The target is a DUF3168 domain-containing protein: MVNPDLELQGAIVARLKARAGLTAKVAQRIYDRPPTNAPFPYVEYGESQVIRDDVGCLKSNLIYVTIHVWSQYSGGFKELKELIHEVVEALDEAPLVLPSHRLISITRQDTRHFKDPDEVTTHGVVEFVARVETPA

The starting design is an 88-residue minibinder: KPSRHLGAVIVQAEKGRRFDVFLWRVVEDDGRVRYAVWISEVGSNEPTSIPVAPSDDLKKIVEEAVEKFFKERGIRYKLDIEALEIRQ

Modelled complex:
Amino acid sequence: MVNPDLELQGAIVARLKARAGLTAKVAQRIYDRPPTNAPFPYVEYGESQVIRDDVGCLKSNLIYVTIHVWSQYSGGFKELKELIHEVVEALDEAPLVLPSHRLISITRQDTRHFKDPDEVTTHGVVEFVARVETPA
Amino acid sequence: KPSRHLGAVIVQAEKGRRFDVFLWRVVEDDGRVRYAVWISEVGSNEPTSIPVAPSDDLKKIVEEAVEKFFKERGIRYKLDIEALEIRQ
């Protein structure tokens, strides 16, 4: 049985790379591990947590995922907020298809933004929760 | 000062409160490298910088900063340190 966390990551990344509004800003700079000098703006696939939450006889997991967005736009948070919007629109309630599991739902939990310690980079966190069932 | 994001984790606390924890590598003006831990309650966007002792054990730095932050405030919490994926 393939790890549902890994299958979800693949589906999320593919969905983000297919979002025209997002790729217009970041091209294909959607990383699991960004290179040291990654050009801004970019997206990073962040932390995930898998919590078992079976429903009756169905094997089910809640998977919490964070997506990080990074910007060095000099005019404040405008570019960062646009990136957050595109990530939310791509993934919130998206009908993702997983190879060997069934996505029941994926929902945006929270968004937040910060100015980094270097005071020129801005950072956004977009949090999602997905319910994933494993067929019997 | 140049900084590099090394990793993040969300801490679950009592009463449903959640906190972002960020680990940073900061290069000082004299070239010295230090680490910084920021902790910010989800919804506030107001991070607190926690002073940390120098160490090569970055997960320990984060654990100690988190313990210090929550102990000072009397808040019970749960940290899954293995969820912290540190990038270099």
């Amino acid at each position: 049985m393939v790890n549902p966390d890994l299958e979800l990551q693949g589906a999320i990344v593919a969905r983000l790379k297919a979002r025209a509004g997002l790729t217009a800003k970041v091209a294909q700079r959607i990383y699991d591990r960004p290179p040291t000098n990654a050009p801004f703006p970019y997206v990073e696939y962040g932390e995930s947590q898998v919590i078992r939450d079976d429903v009756g006889c169905l094997k089910s997991n809640l998977i919490y995922v964070t997506i990080h967005v990074w910007s060095q736009y000099s005019g404040g948070f405008k570019e960062l907020k646009e990136l957050i919007h595109e990530v939310v629109e791509a993934l919130d309630e998206a009908p993702l298809v997983l190879p060997s599991h069934r996505l029941i739902s994926i929902t945006r939990q929270d968004t937040r933004h910060f100015k980094d310690p270097d005071e020129v980079t801005t950072h956004g966190v977009v949090e999602f929760v997905a319910r994933v069932e494993t067929p019997a | 000062k140049p900084s590099r994001h090394l990793g993040a984790v969300i801490v679950q606390a009592e009463k449903g409160r959640r906190f972002d924890v960020f680990l940073w590598r900061v290069v000082e003006d004299d070239g010295r490298v230090r680490y910084a831990v920021w902790i910010s309650e989800v919804g506030s966007n107001e991070p607190t910088s926690i002073p940390v002792a120098p160490s090569d054990d970055l997960k320990k730095i984060v654990e100690e900063a988190v313990e210090k932050f929550f102990k000072e405030r009397g808040i019970r919490y749960k940290l899954d340190i293995e969820a912290l994926e540190i990038r270099q």

The site is a face of the target's β-sheet with its neighboring loops. It offers aromatic and nonpolar surface at Trp70, Phe114, Pro117, His123 and Val125, and charged side chains at Glu44, Glu47, Asp110, Arg112 and Glu127. The binder meets it mainly with three strands. All structures and binding outcomes here come from prediction, and none has been measured. Each variant is compared with the parent sequence, meaning the best design so far, and every mutation is in the binder.

Against the parent sequence, R4K+I10V+I86L is predicted to be worse. Arg4, on the first strand, hydrogen bonds to the target's Thr36 and rests against it, whereas lysine finds no stable partner. Positions 10 and 86 only graze the target before and after. The lost hydrogen bond is a plausible cause, though the three mutations are not separated.

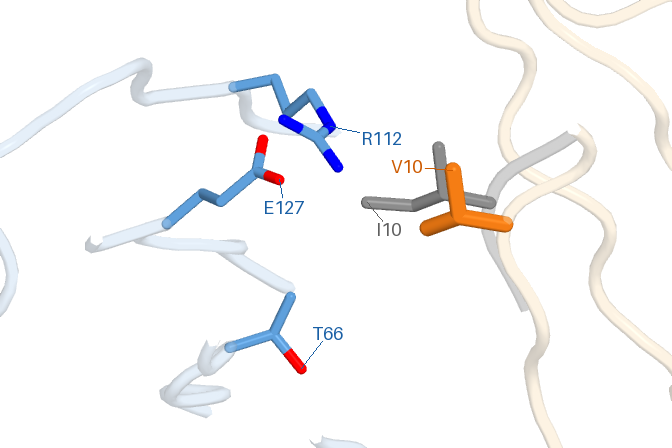
I10V near the target's Thr66, Arg112 and Glu127, with the old side chain in gray, the new in orange and target residues in blue. In every panel, a dashed line is a polar contact in that particular model; the discussion ignores those that don't recur across predictions.

The H5I+W24V variant is predicted to be a far weaker binder than the parent. His5 lies against the target's Trp70, and Trp24, on the second strand, covers Trp70, Asp116 and Pro117. Small branched side chains probably cannot replace these flat rings, and the variant has no reliable modelled placement.

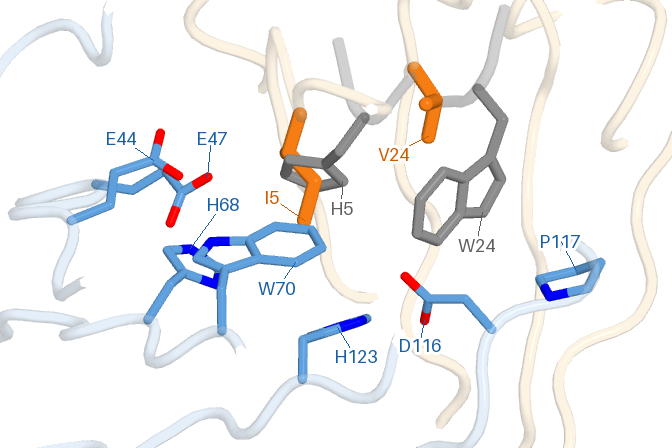
H5I+W24V with target residues including Trp70, Asp116 and Pro117.

The K1E+S40T+I86L change decreases predicted affinity. Thr40, on the third strand, keeps serine's contact with the target's Phe114 and adds hydrogen bonds to Arg112, while Leu86 gains a backbone hydrogen bond to Arg33. However, position 1 loses its light touch on Pro117 and Asp118, and the binder's Arg18 loses its salt bridge to Asp110. New hydrogen bonds do not guarantee a net gain.

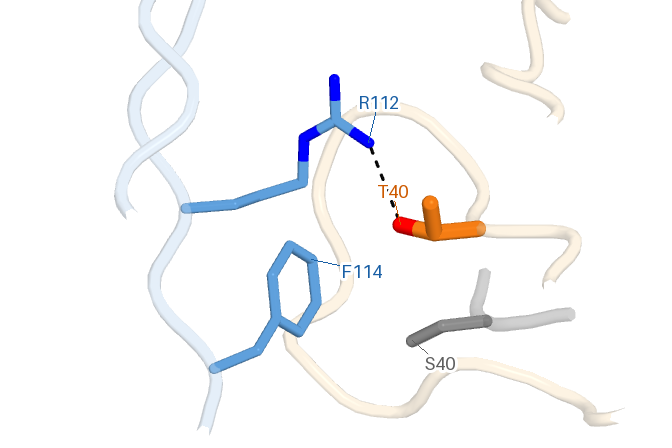
S40T beside the target's Arg112 and Phe114.

Compared with the parent, S3K is predicted to be worse. Lysine still touches the target's Pro117 but gives up serine's hydrogen bond to the Asp118 backbone, and the binder's Trp38 loses contact with Lys115. A short hydroxyl side chain seems to suit this loop better than a long cation.

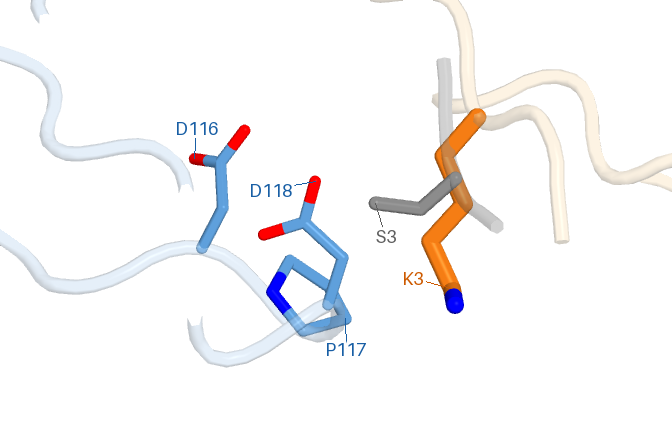
S3K beside the target's Asp116, Pro117 and Asp118.

The F22V variant is a far weaker binder in the prediction. Phe22, on the second strand, sits against the target's Phe114, His123 and Val125. With valine, no dependable complex emerges, suggesting that hydrophobicity without the ring's reach is insufficient.

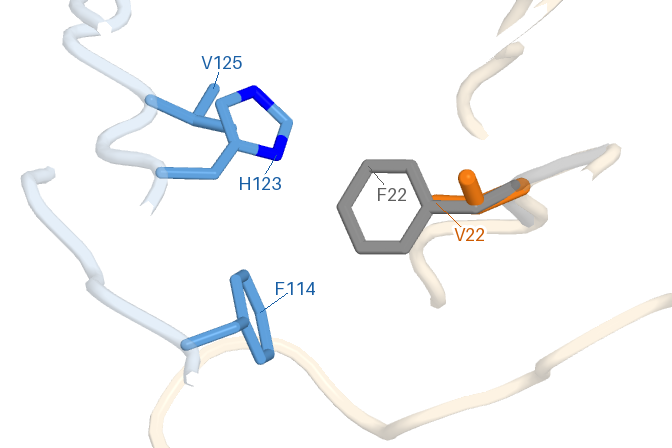
F22V laid onto the earlier design's pose, with the target's Phe114, His123 and Val125.

The F22P change sharply decreases predicted affinity. It removes the same ring and again leaves the binder's position uncertain. Proline also lacks a backbone amide hydrogen, so it may disrupt the strand.

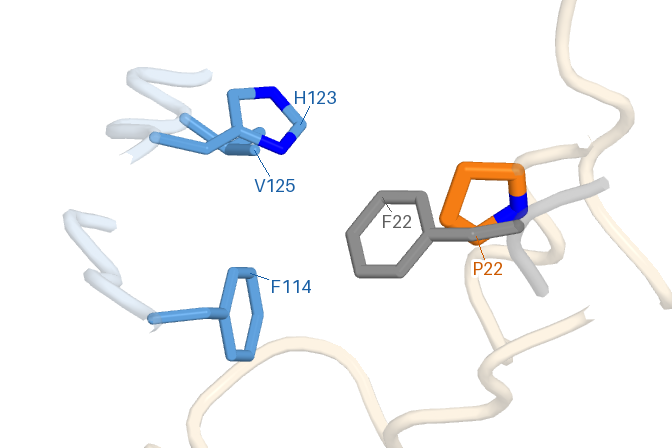
F22P with the target's Phe114, His123 and Val125.

Set against the parent, W38Q is computed to be far worse. Trp38, on the third strand, lies along the target's Lys115, Asp116 and Pro117. Flexible, polar glutamine presumably cannot supply that broad surface, and no convincing bound arrangement remains.

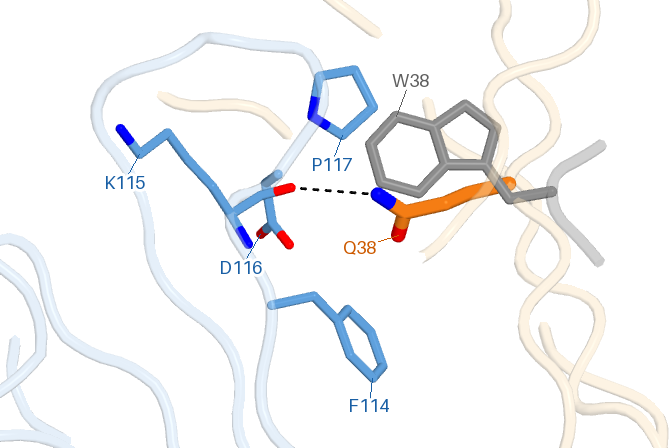
W38Q with the target's Phe114, Lys115, Asp116 and Pro117.

The A8D+V42R+R87I variant is expected to bind far more weakly than the parent. Originally, the Ala8 backbone hydrogen bonds to the target's Glu47, Val42 touches Asp110 and Arg112, and Arg87 pairs with Glu44. The mutations could put like charges beside Glu47 and Arg112 while removing a salt bridge, but without a trustworthy pose these remain inferences.

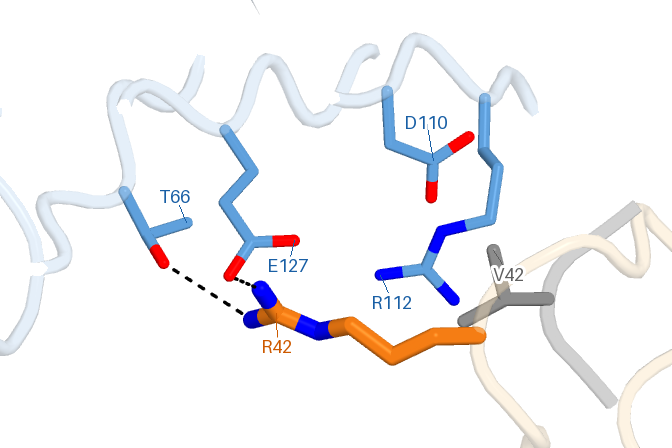
V42R with the target's Thr66, Asp110, Arg112 and Glu127.

The R4S+F22W change greatly decreases predicted affinity. Ser4 lets go of the target's Thr36, and Trp22 retains His123 and Val125 but loses Phe114. The binder's Ser3 also leaves the Pro117–Asp118 loop. The larger ring may shift the binder, although its effect cannot be separated from that of losing Arg4.

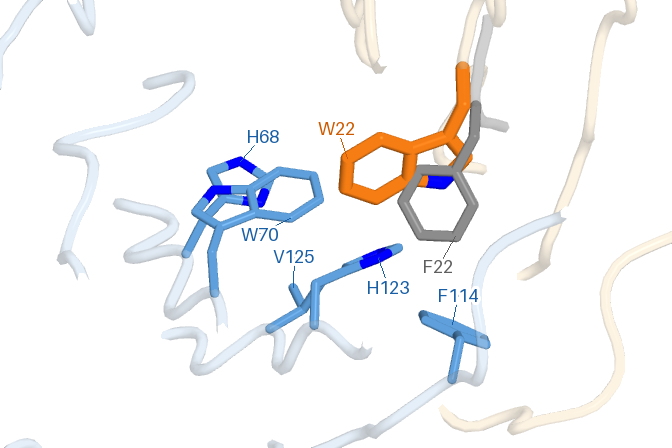
F22W with target residues including Phe114, His123 and Val125.

Relative to the parent, R87Y is predicted to be about equivalent. This loop position trades a salt bridge with the target's Glu44 and contact with Pro34 for packing against Arg33. The salt bridge appears replaceable, and the parent is retained.

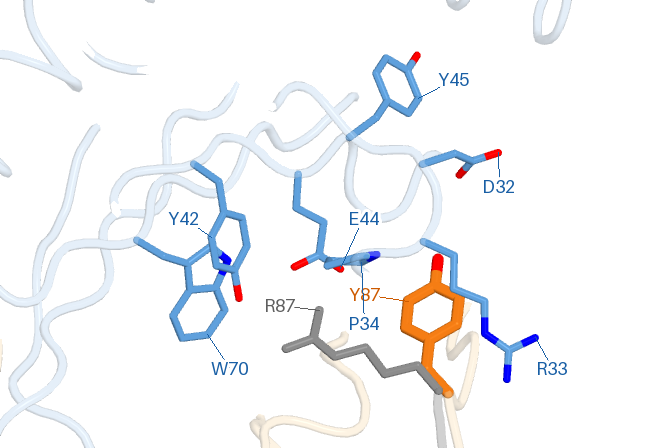
R87Y with target residues including Arg33, Pro34 and Glu44.

The P2K variant is predicted to be a stronger binder and becomes the parent. Both proline and lysine merely brush the target's Asp118, so the contacts do not explain the gain. A positive charge near this acidic loop, or relief of proline's constraint on the first strand, might contribute.

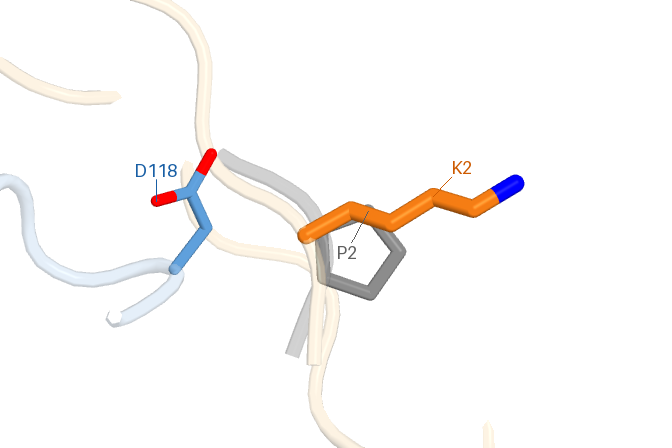
P2K near the target's Asp118.

The S3T+A8S+F22M change lowers predicted affinity. Thr3 stays against the target's Pro117 and Asp118 but lacks the hydrogen bond to the backbone, and Ser8 loosens the contact with Glu47. Met22 keeps Phe114 while losing His123 and Val125. Any of these losses could matter.

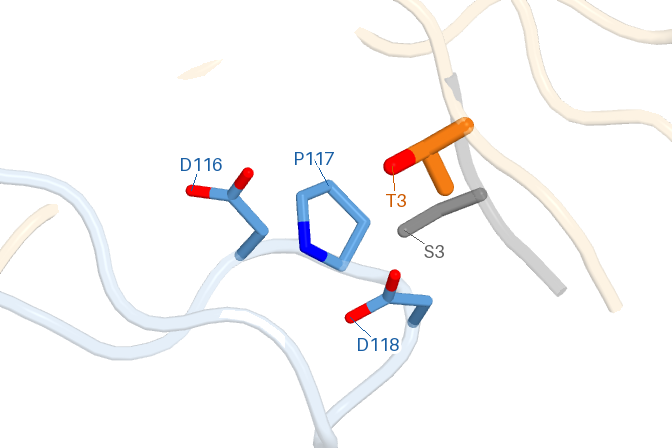
S3T beside the target's Asp116, Pro117 and Asp118.

Against the parent, I10F+E82D is predicted to be better, and both mutations are carried forward. On the first strand, Ile10 only skims the target's Thr66, whereas Phe10 spreads across Glu47, Ser48, Gln49, Tyr64 and Val65. The binder's Arg18 also gains a hydrogen bond to Gln49. Position 82 makes no lasting contact in either form, so the added packing is the likelier explanation, though it is not tested alone.

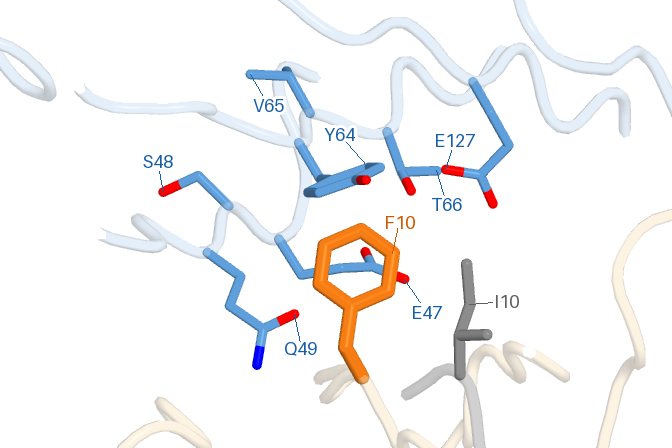
I10F with target residues including Glu47, Ser48, Gln49, Tyr64 and Val65.

The F10I+D20S variant is about the same as the parent in predicted binding and is not adopted. Isoleucine now holds phenylalanine's contacts except Val65, so this patch does not seem to require a ring. On the second strand, Ser20 replaces aspartate's salt bridge to the target's Arg112 with a hydrogen bond and loses the bond to Thr66. It also removes a negative charge near Glu47 and Glu127, which may compensate.

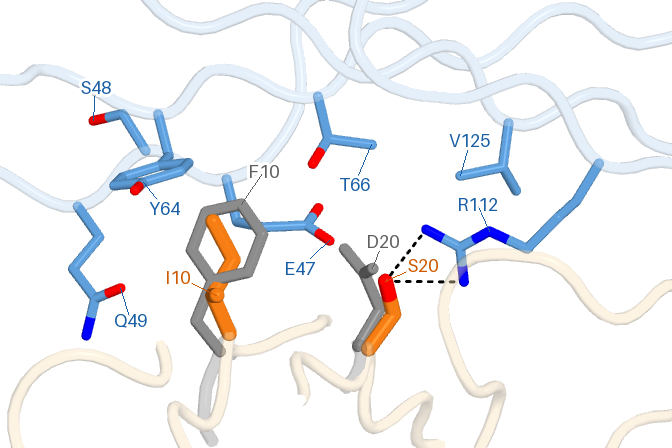
F10I+D20S with target residues including Gln49, Tyr64, Thr66 and Arg112.

The F22Y change decreases predicted affinity. Tyrosine keeps the parent's contacts with the target's His68 and Phe114 but loses His123 and Val125, and the binder's Asp20 no longer bonds to Thr66. The added hydroxyl apparently keeps the ring from seating as phenylalanine does.

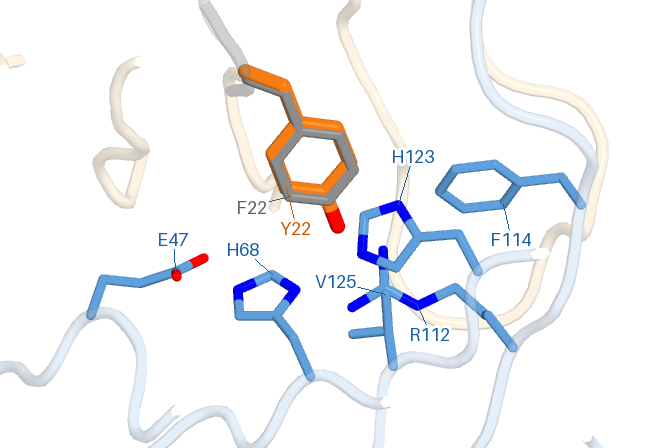
F22Y with target residues including His68, Phe114, His123 and Val125.

Compared with the parent, Q88R is computed to be roughly equivalent. The terminal glutamine has no persistent partner, and arginine only approaches the target's Arg33 and Thr36. This position seems peripheral, and the parent stands.

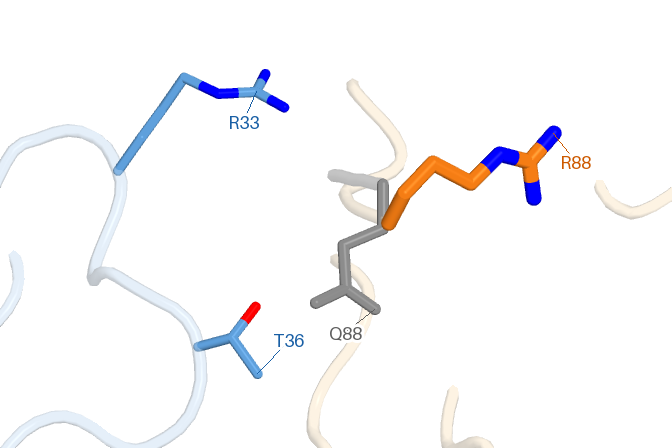
Q88R near the target's Arg33 and Thr36.

The F10I+W24Y+V42S variant is predicted to be a stronger binder than the parent and replaces it. Tyr24 preserves tryptophan's packing on the target's Asp116 and Pro117 and adds hydrogen bonds to Asp116 and His123. In a binder loop, Ser42 stays against Asp110 and gains a hydrogen bond to Glu127. Ile10 loses only Val65, as it did alongside D20S. The new hydroxyl groups plausibly account for the gain, but neither is isolated.

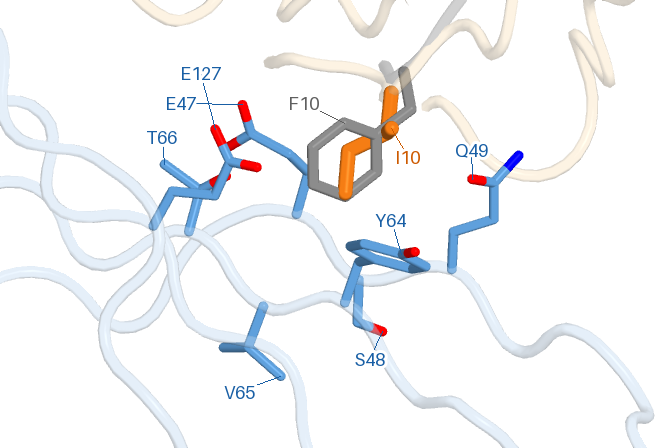
F10I with target residues including Glu47, Ser48, Gln49 and Tyr64.

This variant is the best overall, with a confidently modelled interface and far better predicted binding than the starting design. It carries P2K, W24Y, V42S and E82D, with position 10 back at isoleucine: KKSRHLGAVIVQAEKGRRFDVFLYRVVEDDGRVRYAVWISESGSNEPTSIPVAPSDDLKKIVEEAVEKFFKERGIRYKLDIDALEIRQ

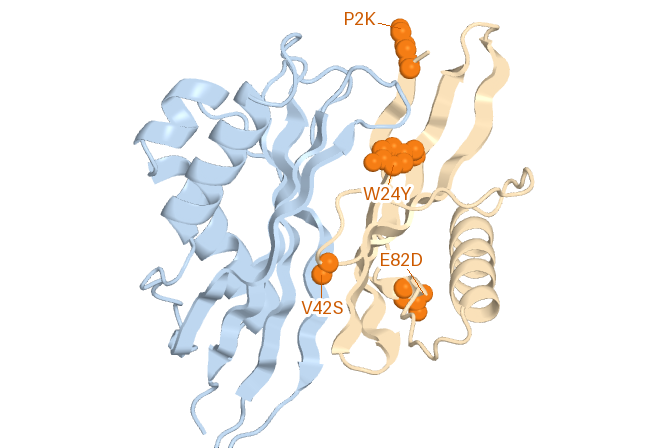
The final complex, with the target in pale blue, the binder in pale orange and side chains that differ from the start as orange spheres.

The predictions favor a binder built around aromatic side chains. Position 22 prefers phenylalanine against the target's His68, Phe114, His123 and Val125, and every variant that replaces it fares worse. Trp38 covers the target's stretch from Phe114 to Pro117, and His5 meets Trp70. At position 24, the best design uses tyrosine, which both packs and hydrogen bonds. Position 10 accepts isoleucine or phenylalanine against Glu47, Gln49 and Tyr64.

Around this core, the models favor serine at position 3 for the target's Asp118 backbone and lysine over proline at position 2. The best design also has Arg18 and Ser42 facing Glu127, and Asp20 and Ser40 facing Arg112. Positions 87 and 88 tolerate the substitutions tried. The changes to avoid are shrinking the central rings, enlarging Phe22, lengthening Ser3 and, less certainly, removing Arg4 or introducing like charges beside the target's Glu47 and Arg112.